Fitting a nanobody to a DUF6924 domain-containing protein

Let's begin with the surface our binder covers. The target is a DUF6924 domain-containing protein from Streptomyces, and the patch is built mostly from helix and loops. Hydrophobic side chains lie beside exposed backbone, with charged residues scattered around them. Whenever I describe a structure or an effect on binding, I am describing a computed prediction, with no measurement behind it.

Here is the target: MPEGPERVLTEIVGRDTFDALVIRTDFSDDEAWSAVVGELWRPWGPDGEFPARVRVVDAPAWSGATADEVLAAVDGDEYLGVVFVADRHTMESPVRGLLALSTVWEDEGDLDPVYYQELIESPEPRDFRAAPAAVHGVHVNVTLGNMDFAEFASAASAEPDQVLRPV

And here is the starting nanobody: QVQLVESGGALVQPGGSLRLSCAASGFTFSSYTMSWYRQAPGKEREWVAAIGYRKGGTSYEDSVKGRFTISRDDARNTVYLQMNSLKPEDTAVYYCARMHIDYPDYPDYWGQGTQVTVSS

Here is the predicted structure of the unmutated complex.
């Protein structure tokens, strides 16, 4: 049988519910990646009093993984409403914007017919870019249902460079 | 002044059920994420469950998932923890916590706790 890269999900087994999940998919620039990691761990709060909670997957097997491959790999994590990908664009971007991917879809079979037509004509966003320092806050608020993924995507769209900053 | 008052802790046999309540006062309850934590003798206080305020999303620690249910009644300023299929390892003091309004994975106020004991 052909052997391909094994994408081991040990980093998400036992993930603390409040740990955001970041998967590195570009391995071409370790200096840029080091900068991303440093920003991911920036404490949050006005005086930096709250440690960041992030789970980082930094394994070469993920090199070049597509959004669909990432989403398939995290399928079944009940409390994961968003996953973050550090891709080539992240490494090349001055603000190091990570790709935020929605892991949750509406069940079309249960939708009110009027709402379903509105959804088809104006689909909900499935991704946006977020600065590394915004990653933890997005994850926690989506997980707890305080904010929808779409609300963060809209805030990102309002930025001149379409990258969500921390609040 | 913020107050969180837990009640409902009891001695119960393995396999039994309990419902904990936490009455909140002194703040706008409907604007805060609420959590339950527990602390067994000689152990650190650990997170058990959380419930958000806007859309009411719920989250659970792995060992209680499927057995415990967190809920809230904003009209009564009360958060609940329904505990089913109780095990001896669930024995602990259970604490209600108000989570920080801006950083809702961190608590900023605690109740006094209520003792839950699961034994034959």
């Amino acid at each position: 049988m052909p052997e391909g890269p094994e994408r081991v999900l040990t980093e998400i087994v036992g993930r603390d519910t409040f740990d955001a999940l970041v998967i590195r998919t570009d391995f071409s620039d370790d200096e840029a990646w080091s900068a991303v990691v440093g920003e991911l761990w920036r404490p949050w709060g006005p005086d930096g009093e709250f440690p960041a909670r992030v789970r980082v997957v930094d394994a070469p097997a993920w090199s070049g993984a597509t959004a669909d491959e990432v989403l398939a790999a995290v399928d079944g994590d009940e409390y994961l409403g968003v996953v973050f990908v550090a891709d080539r664009h992240t490494m090349e971007s001055p603000v190091r914007g990570l790709l935020a991917l929605s892991t949750v879809w509406e069940d079309e079979g249960d939708l009110d017919p009027v709402y379903y037509q509105e959804l088809i004509e104006s689909p909900e966003p499935r991704d946006f870019r977020a600065a590394p320092a915004a990653v933890h806050g997005v994850h926690v608020n989506v997980t707890l249902g305080n904010m929808d993924f779409a609300e963060f995507a809209s805030a990102a769209s309002a930025e001149p460079d379409q990258v969500l900053r921390p609040v | 002044q913020v107050q969180l008052v837990e009640s409902g802790g009891a001695l119960v046999q393995p396999g039994g059920s309990l419902r904990l309540s936490c009455a909140a006062s002194g703040f706008t309850f409907s604007s805060y994420t609420m959590s339950w934590y527990r602390q067994a003798p000689g152990k650190e206080r650990e997170w058990v469950a959380a419930i958000g305020y806007r859309k009411g999303g719920t989250s659970y620690e792995d060992s209680v998932k499927g057995r415990f249910t967190i809920s809230r009644d904003d009209a009564r300023n009360t958060v609940y923890l329904q505990m089913n299929s109780l095990k001896p390892e669930d024995t602990a003091v259970y604490y209600c916590a108000r989570m920080h309004i801006d950083y809702p994975d961190y608590p900023d106020y605690w109740g006094q706790g209520t003792q839950v004991t699961v034994s034959s």

Numbering runs sequentially along each chain, without any antibody scheme. The binder's CDR1 and CDR2 meet target L144, G145 and N146, where a helix gives way to a loop. CDR3 spreads from the target's helical H136 and V140 across to its W44, P46 and F50. From the framework, W47 rests on target T17 and F18, and K65 reaches target E78 and Y79. At each step we compare a swap with the best design so far, the incumbent.

Carrying R54Q, the binder is predicted to attach far less firmly. This CDR2 arginine lies against target N146, hydrogen bonds to its backbone and forms a salt bridge with target E151. Glutamine is shorter and uncharged, so it may be unable to span those partners. That is an inference, because the variant has no reliable placement on the target.

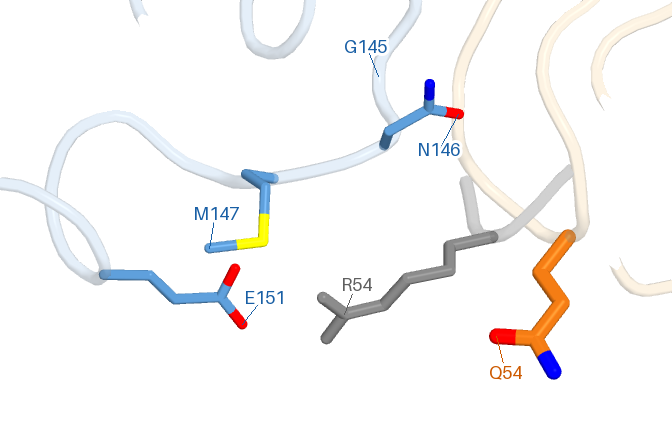
R54Q overlaid on the incumbent's pose near target N146 and E151, with the old side chain gray, the new one orange and target residues blue. Here and below, any dashes link polar atoms that lie close in one sampled model; a bond that most other predictions lack is treated as absent in the text.

If we introduce D105T, what we expect to see is steady binding. In CDR3, the aspartate touches target F18 and V140, hydrogen bonds to H136, and holds R53 through a salt bridge and a backbone hydrogen bond. Threonine keeps only F18 and V140, and binder K65 loses its bridge to target E78. Those polar links appear dispensable, but the incumbent stays.

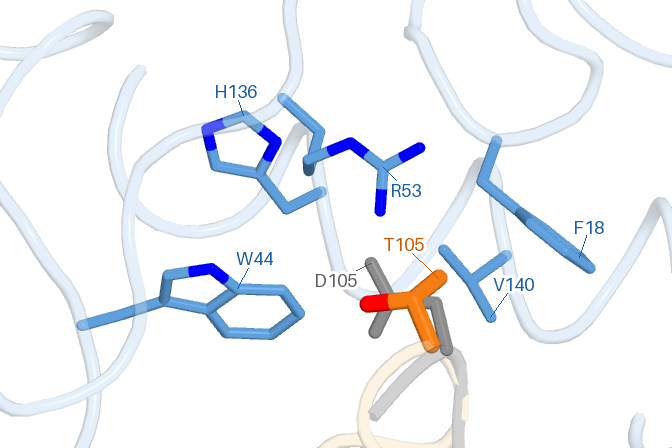
D105T among target F18, R53, H136 and V140.

Here's the takeaway for D105R: predicted binding deteriorates. Arginine keeps target F18 and finds a salt bridge to D19, but it leaves V140 and puts a positive charge beside target R53, the aspartate's old partner. Other contacts shift in both directions. Since threonine gives up the R53 bridge harmlessly, repulsion is a plausible culprit.

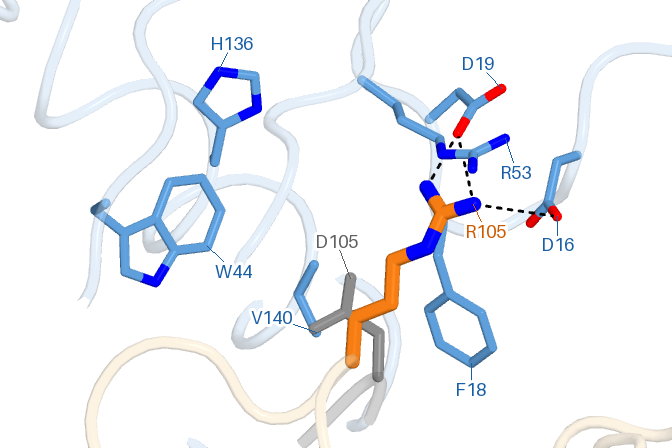
D105R with target F18, D19 and R53.

When we check K55R, predicted affinity comes back flat. Either side chain at this CDR2 position forms a salt bridge with target D148, and the backbone hydrogen bond to target G145 survives. One long, positive residue seems to serve as well as the other, so we keep lysine.

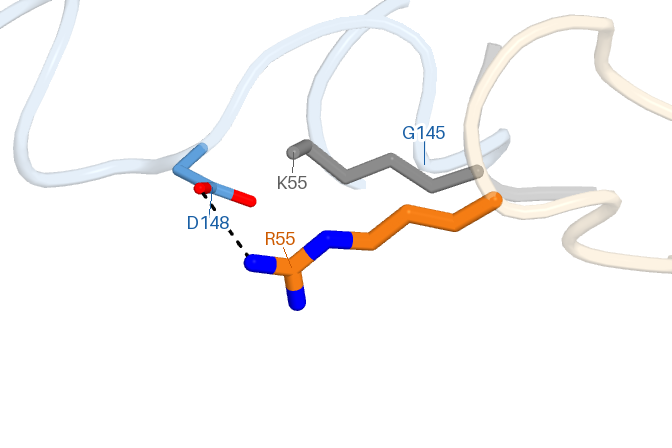
K55R beside target G145 and D148.

Where D105Y is made, modelled affinity is preserved. Tyrosine trades the aspartate's polar links for a hydrogen bond to the backbone of target F18, and lies against F18, W44, R53 and V140. Elsewhere, among other shifts, binder R54 gains a bridge to target D148 while binder T33 loses touch with target L144. The gains and losses may simply cancel, and aspartate remains.

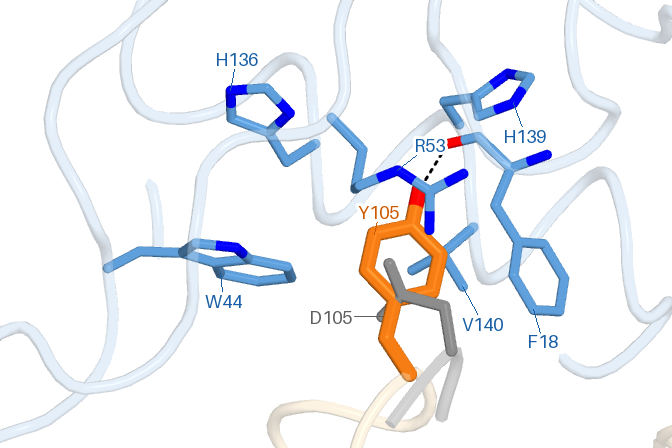
D105Y surrounded by target F18, W44, R53 and V140.

With G56N on board, the binder is expected to attach about as firmly as before. This CDR2 glycine only grazes target L144 and G145, and asparagine merely brushes G145. Binder Y60 picks up target Y79, while binder D105 drops its hydrogen bond to target H136. The new side chain apparently has little to do, and we leave it behind.

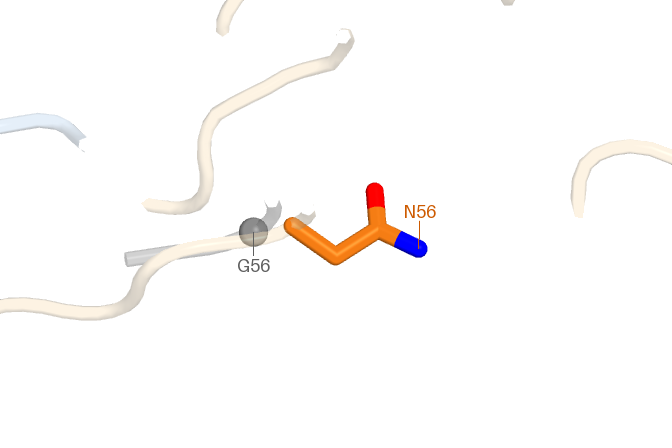
G56N, with no target residue near enough to draw.

If we introduce Y103F, the prediction is again steady binding. The CDR3 tyrosine covers target W44, G45, P46 and F50. Phenylalanine, lacking the hydroxyl, retains only the aromatic partners, W44 and F50. That suggests the ring does most of the useful work. The incumbent is unchanged.

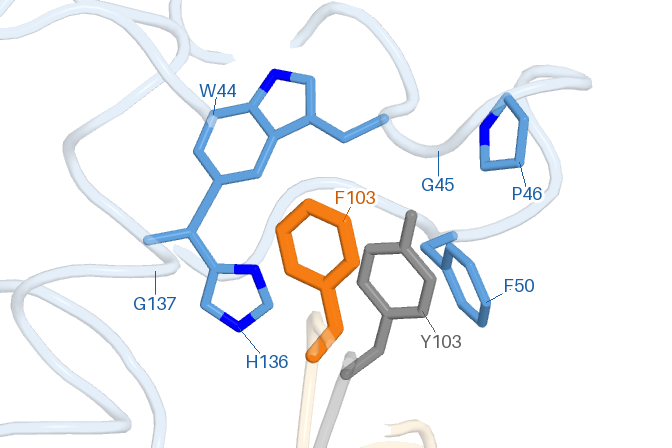
Y103F against target W44, G45, P46 and F50.

The takeaway for P104Y is that computed binding deteriorates sharply. Proline sits against V140 and L144 on the target's helix, and with tyrosine there is no trustworthy bound arrangement. Proline is compact and restricts the backbone, so the swap could crowd the helix, unsettle CDR3, or both.

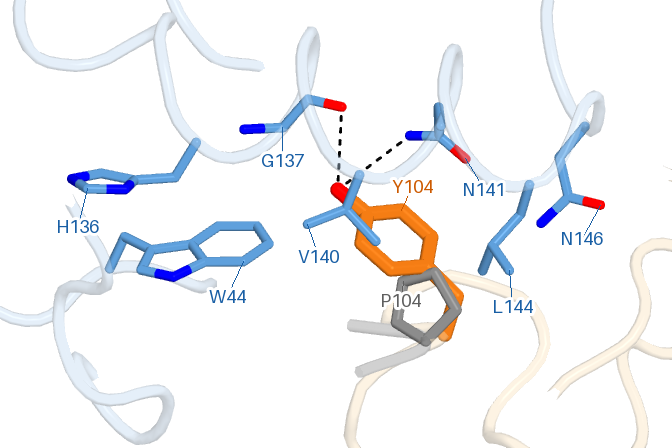
P104Y near target V140, N141 and L144.

Where T33M is made, predicted affinity falls a long way. This CDR1 threonine suits its mixed surroundings, touching the hydrophobic target L144 while hydrogen bonding to target N146. Methionine is longer and has no hydroxyl. Either difference could matter, but the variant's position is too uncertain to tell us.

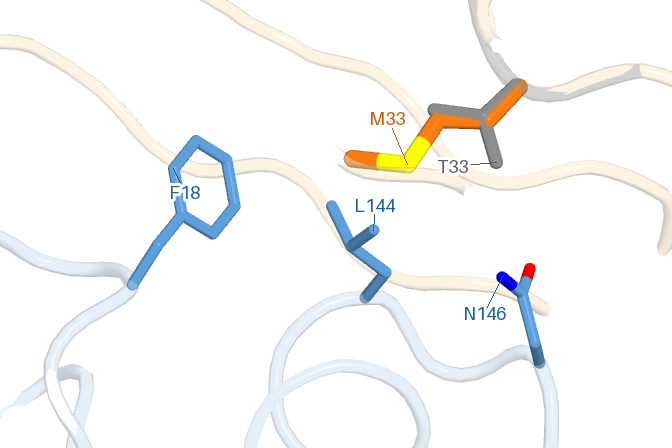
T33M overlaid on the incumbent's pose, with target F18, L144 and N146.

Carrying G52I, the binder is modelled as attaching much less firmly. The CDR2 glycine makes only glancing contact with target L144 and N146, and the variant cannot be placed with confidence, so contacts alone don't explain the loss. Perhaps there is no room for a branched side chain, or the loop needs glycine's backbone freedom.

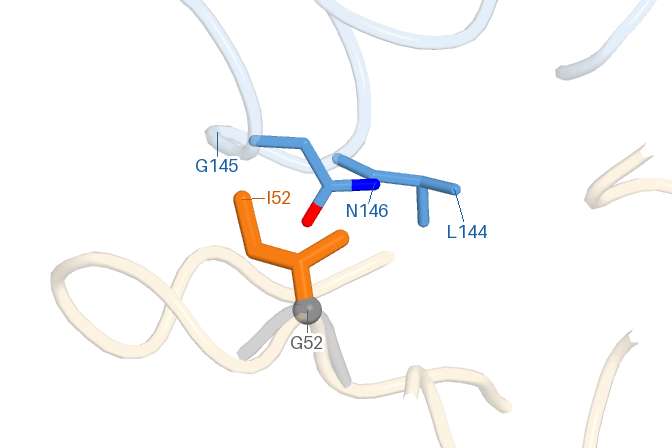
G52I overlaid on the incumbent's pose, with target L144, G145 and N146.

If we introduce T33W, we can expect far looser binding. Threonine's neat fit with target L144 and N146 gives way to a complex with no dependable geometry. Tryptophan offers plenty of hydrophobic surface, but probably far more bulk than this spot can take.

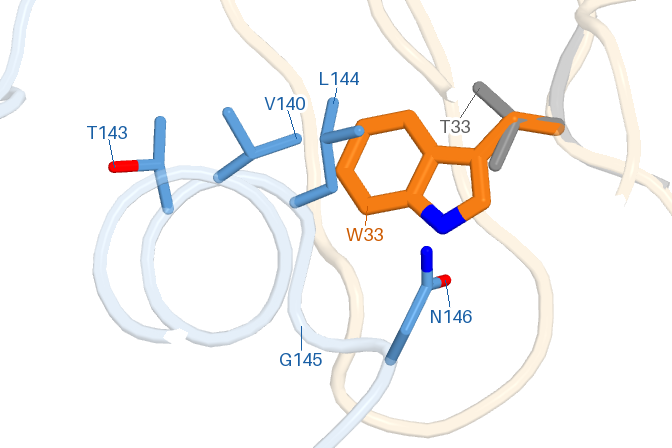
T33W overlaid on the incumbent's pose, with target T143, L144 and N146.

For T33F, the takeaway is a steep deterioration in predicted binding, again without a convincing bound structure. Phenylalanine cannot replace threonine's hydrogen bond to target N146. Methionine, tryptophan and phenylalanine all add size and remove the hydroxyl, so I infer a preference for something small and polar, though we cannot separate those properties.

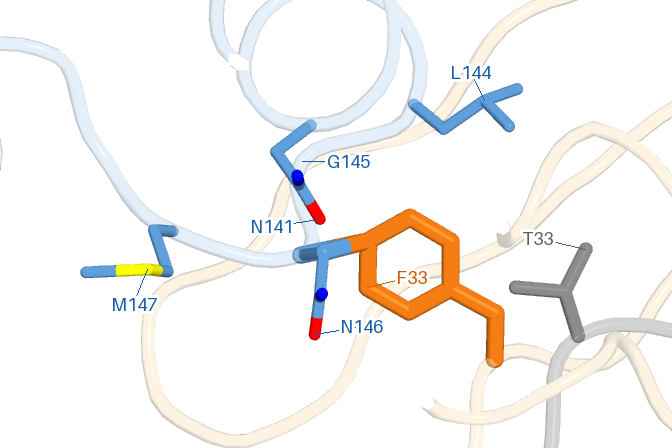
T33F beside target L144, G145 and N146.

Our check on A50E shows predicted affinity well down. The alanine, at the start of CDR2, just skims target F18 and L144. Glutamate would bring a larger, charged group toward those hydrophobic residues, where shedding its water is likely to be costly. We have no reliable structure of the variant to confirm that.

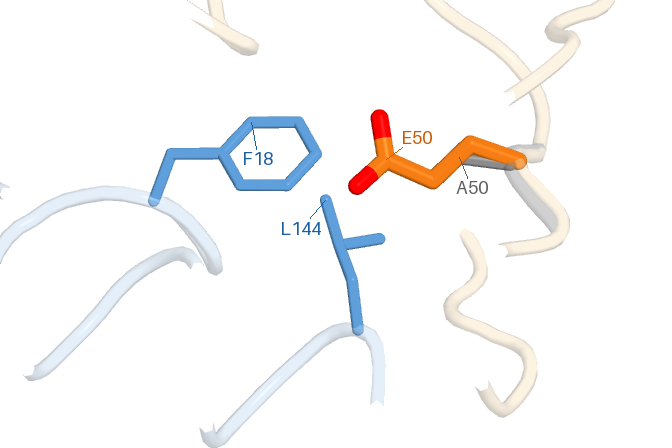
A50E overlaid on the incumbent's pose, with target F18 and L144.

Where H100W is made, the binder's predicted affinity climbs. Histidine at this CDR3 position touches target F50, whereas tryptophan reaches both F50 and P46. A broad aromatic face is a good partner for a proline ring, which may account for the gain. Binder R54 also acquires a salt bridge to target D148. We carry H100W forward in the new incumbent.

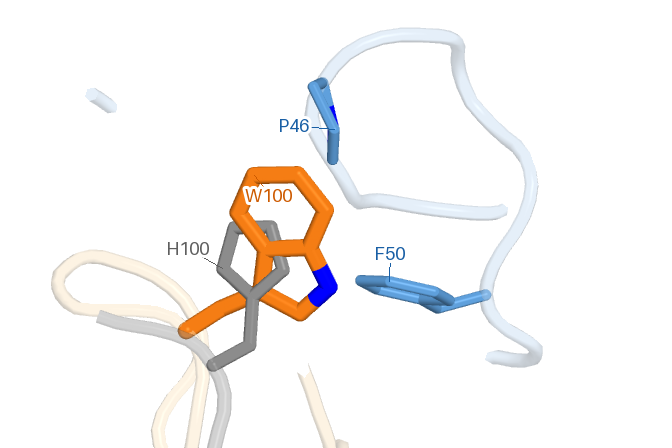
H100W next to target P46 and F50.

Carrying Y53S as well, the binder is predicted to attach less firmly than that incumbent. Both residues at this CDR2 position use their backbone to hydrogen bond with target N146. Serine adds another hydrogen bond there but gives up tyrosine's packing against it, and the bridge from binder R54 to target D148 disappears. The extra bond seems a poor trade, so tyrosine stays.

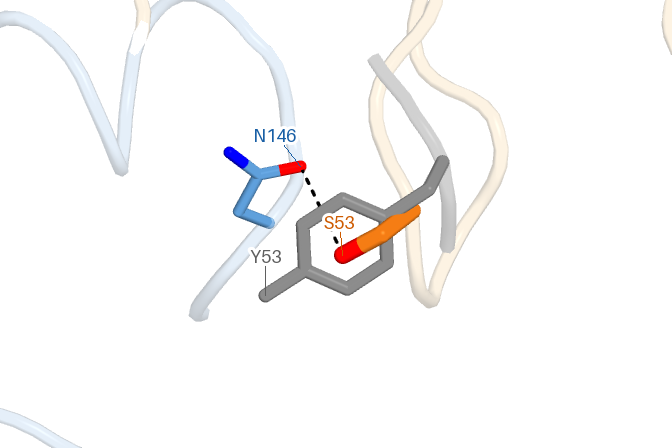
Y53S alongside target N146.

If we introduce Y106I, what we expect to see is tighter binding. In the incumbent, this CDR3 tyrosine contacts target W44, F50, P51 and R53 and hydrogen bonds to the P51 backbone. Isoleucine touches only W44. Binder W100 and Y103 both leave target F50, and binder R54 loses its bridge to target D148, while binder D105 gains a hydrogen bond to target W44. So many lost contacts don't readily explain an improvement, although a smaller residue may let CDR3 settle more comfortably. We keep the swap.

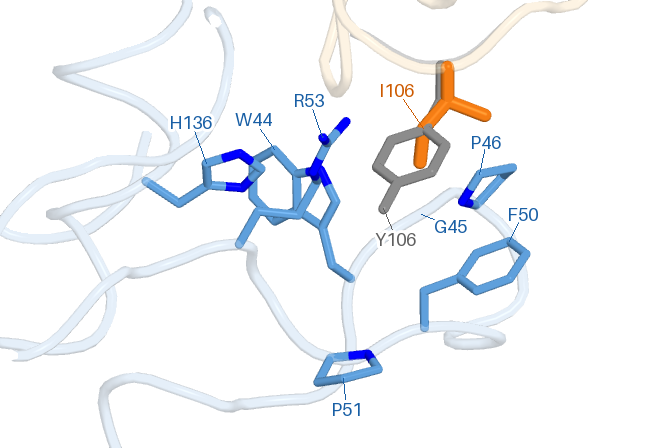
Y106I with target W44, F50, P51 and R53.

The best design overall is therefore H100W+Y106I. Its predicted binding is far better than the starting nanobody's, though its modelled interface is only moderately certain.

Here is its sequence: QVQLVESGGALVQPGGSLRLSCAASGFTFSSYTMSWYRQAPGKEREWVAAIGYRKGGTSYEDSVKGRFTISRDDARNTVYLQMNSLKPEDTAVYYCARMWIDYPDIPDYWGQGTQVTVSS

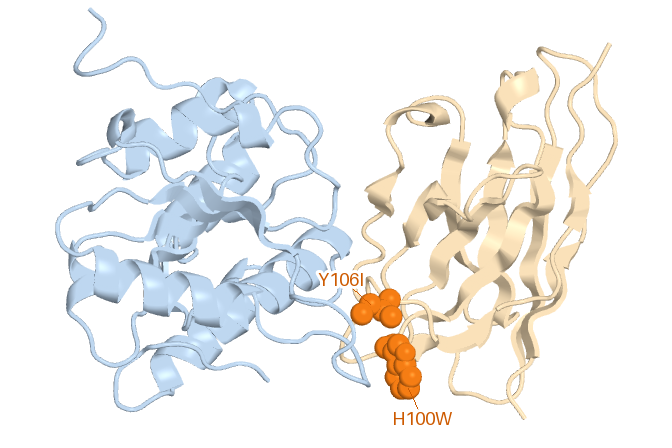
The whole complex, with the target pale blue, the binder pale orange and the H100W+Y106I side chains as orange spheres.

So what does this target want? Around its L144, G145 and N146, the predictions favor a close fit: small binder residues at T33, A50 and G52, with backbone hydrogen bonds from Y53, K55 and G57. They favor keeping the ring of Y53 and a positive side chain at binder position 55, facing target D148. They also favor arginine at 54, even though its bridge to target E151 is absent from the final model.

In CDR3, the predictions favor tryptophan at 100 against target P46, an aromatic ring at 103 and isoleucine at 106 against target W44, and proline at 104 against target V140 and L144. Position 105 accepts aspartate, threonine or tyrosine, each touching target F18 and V140. They steer us away from bulk at binder positions 33, 52 and 104, from glutamate at 50, and from a positive charge at 105 beside the target's R53.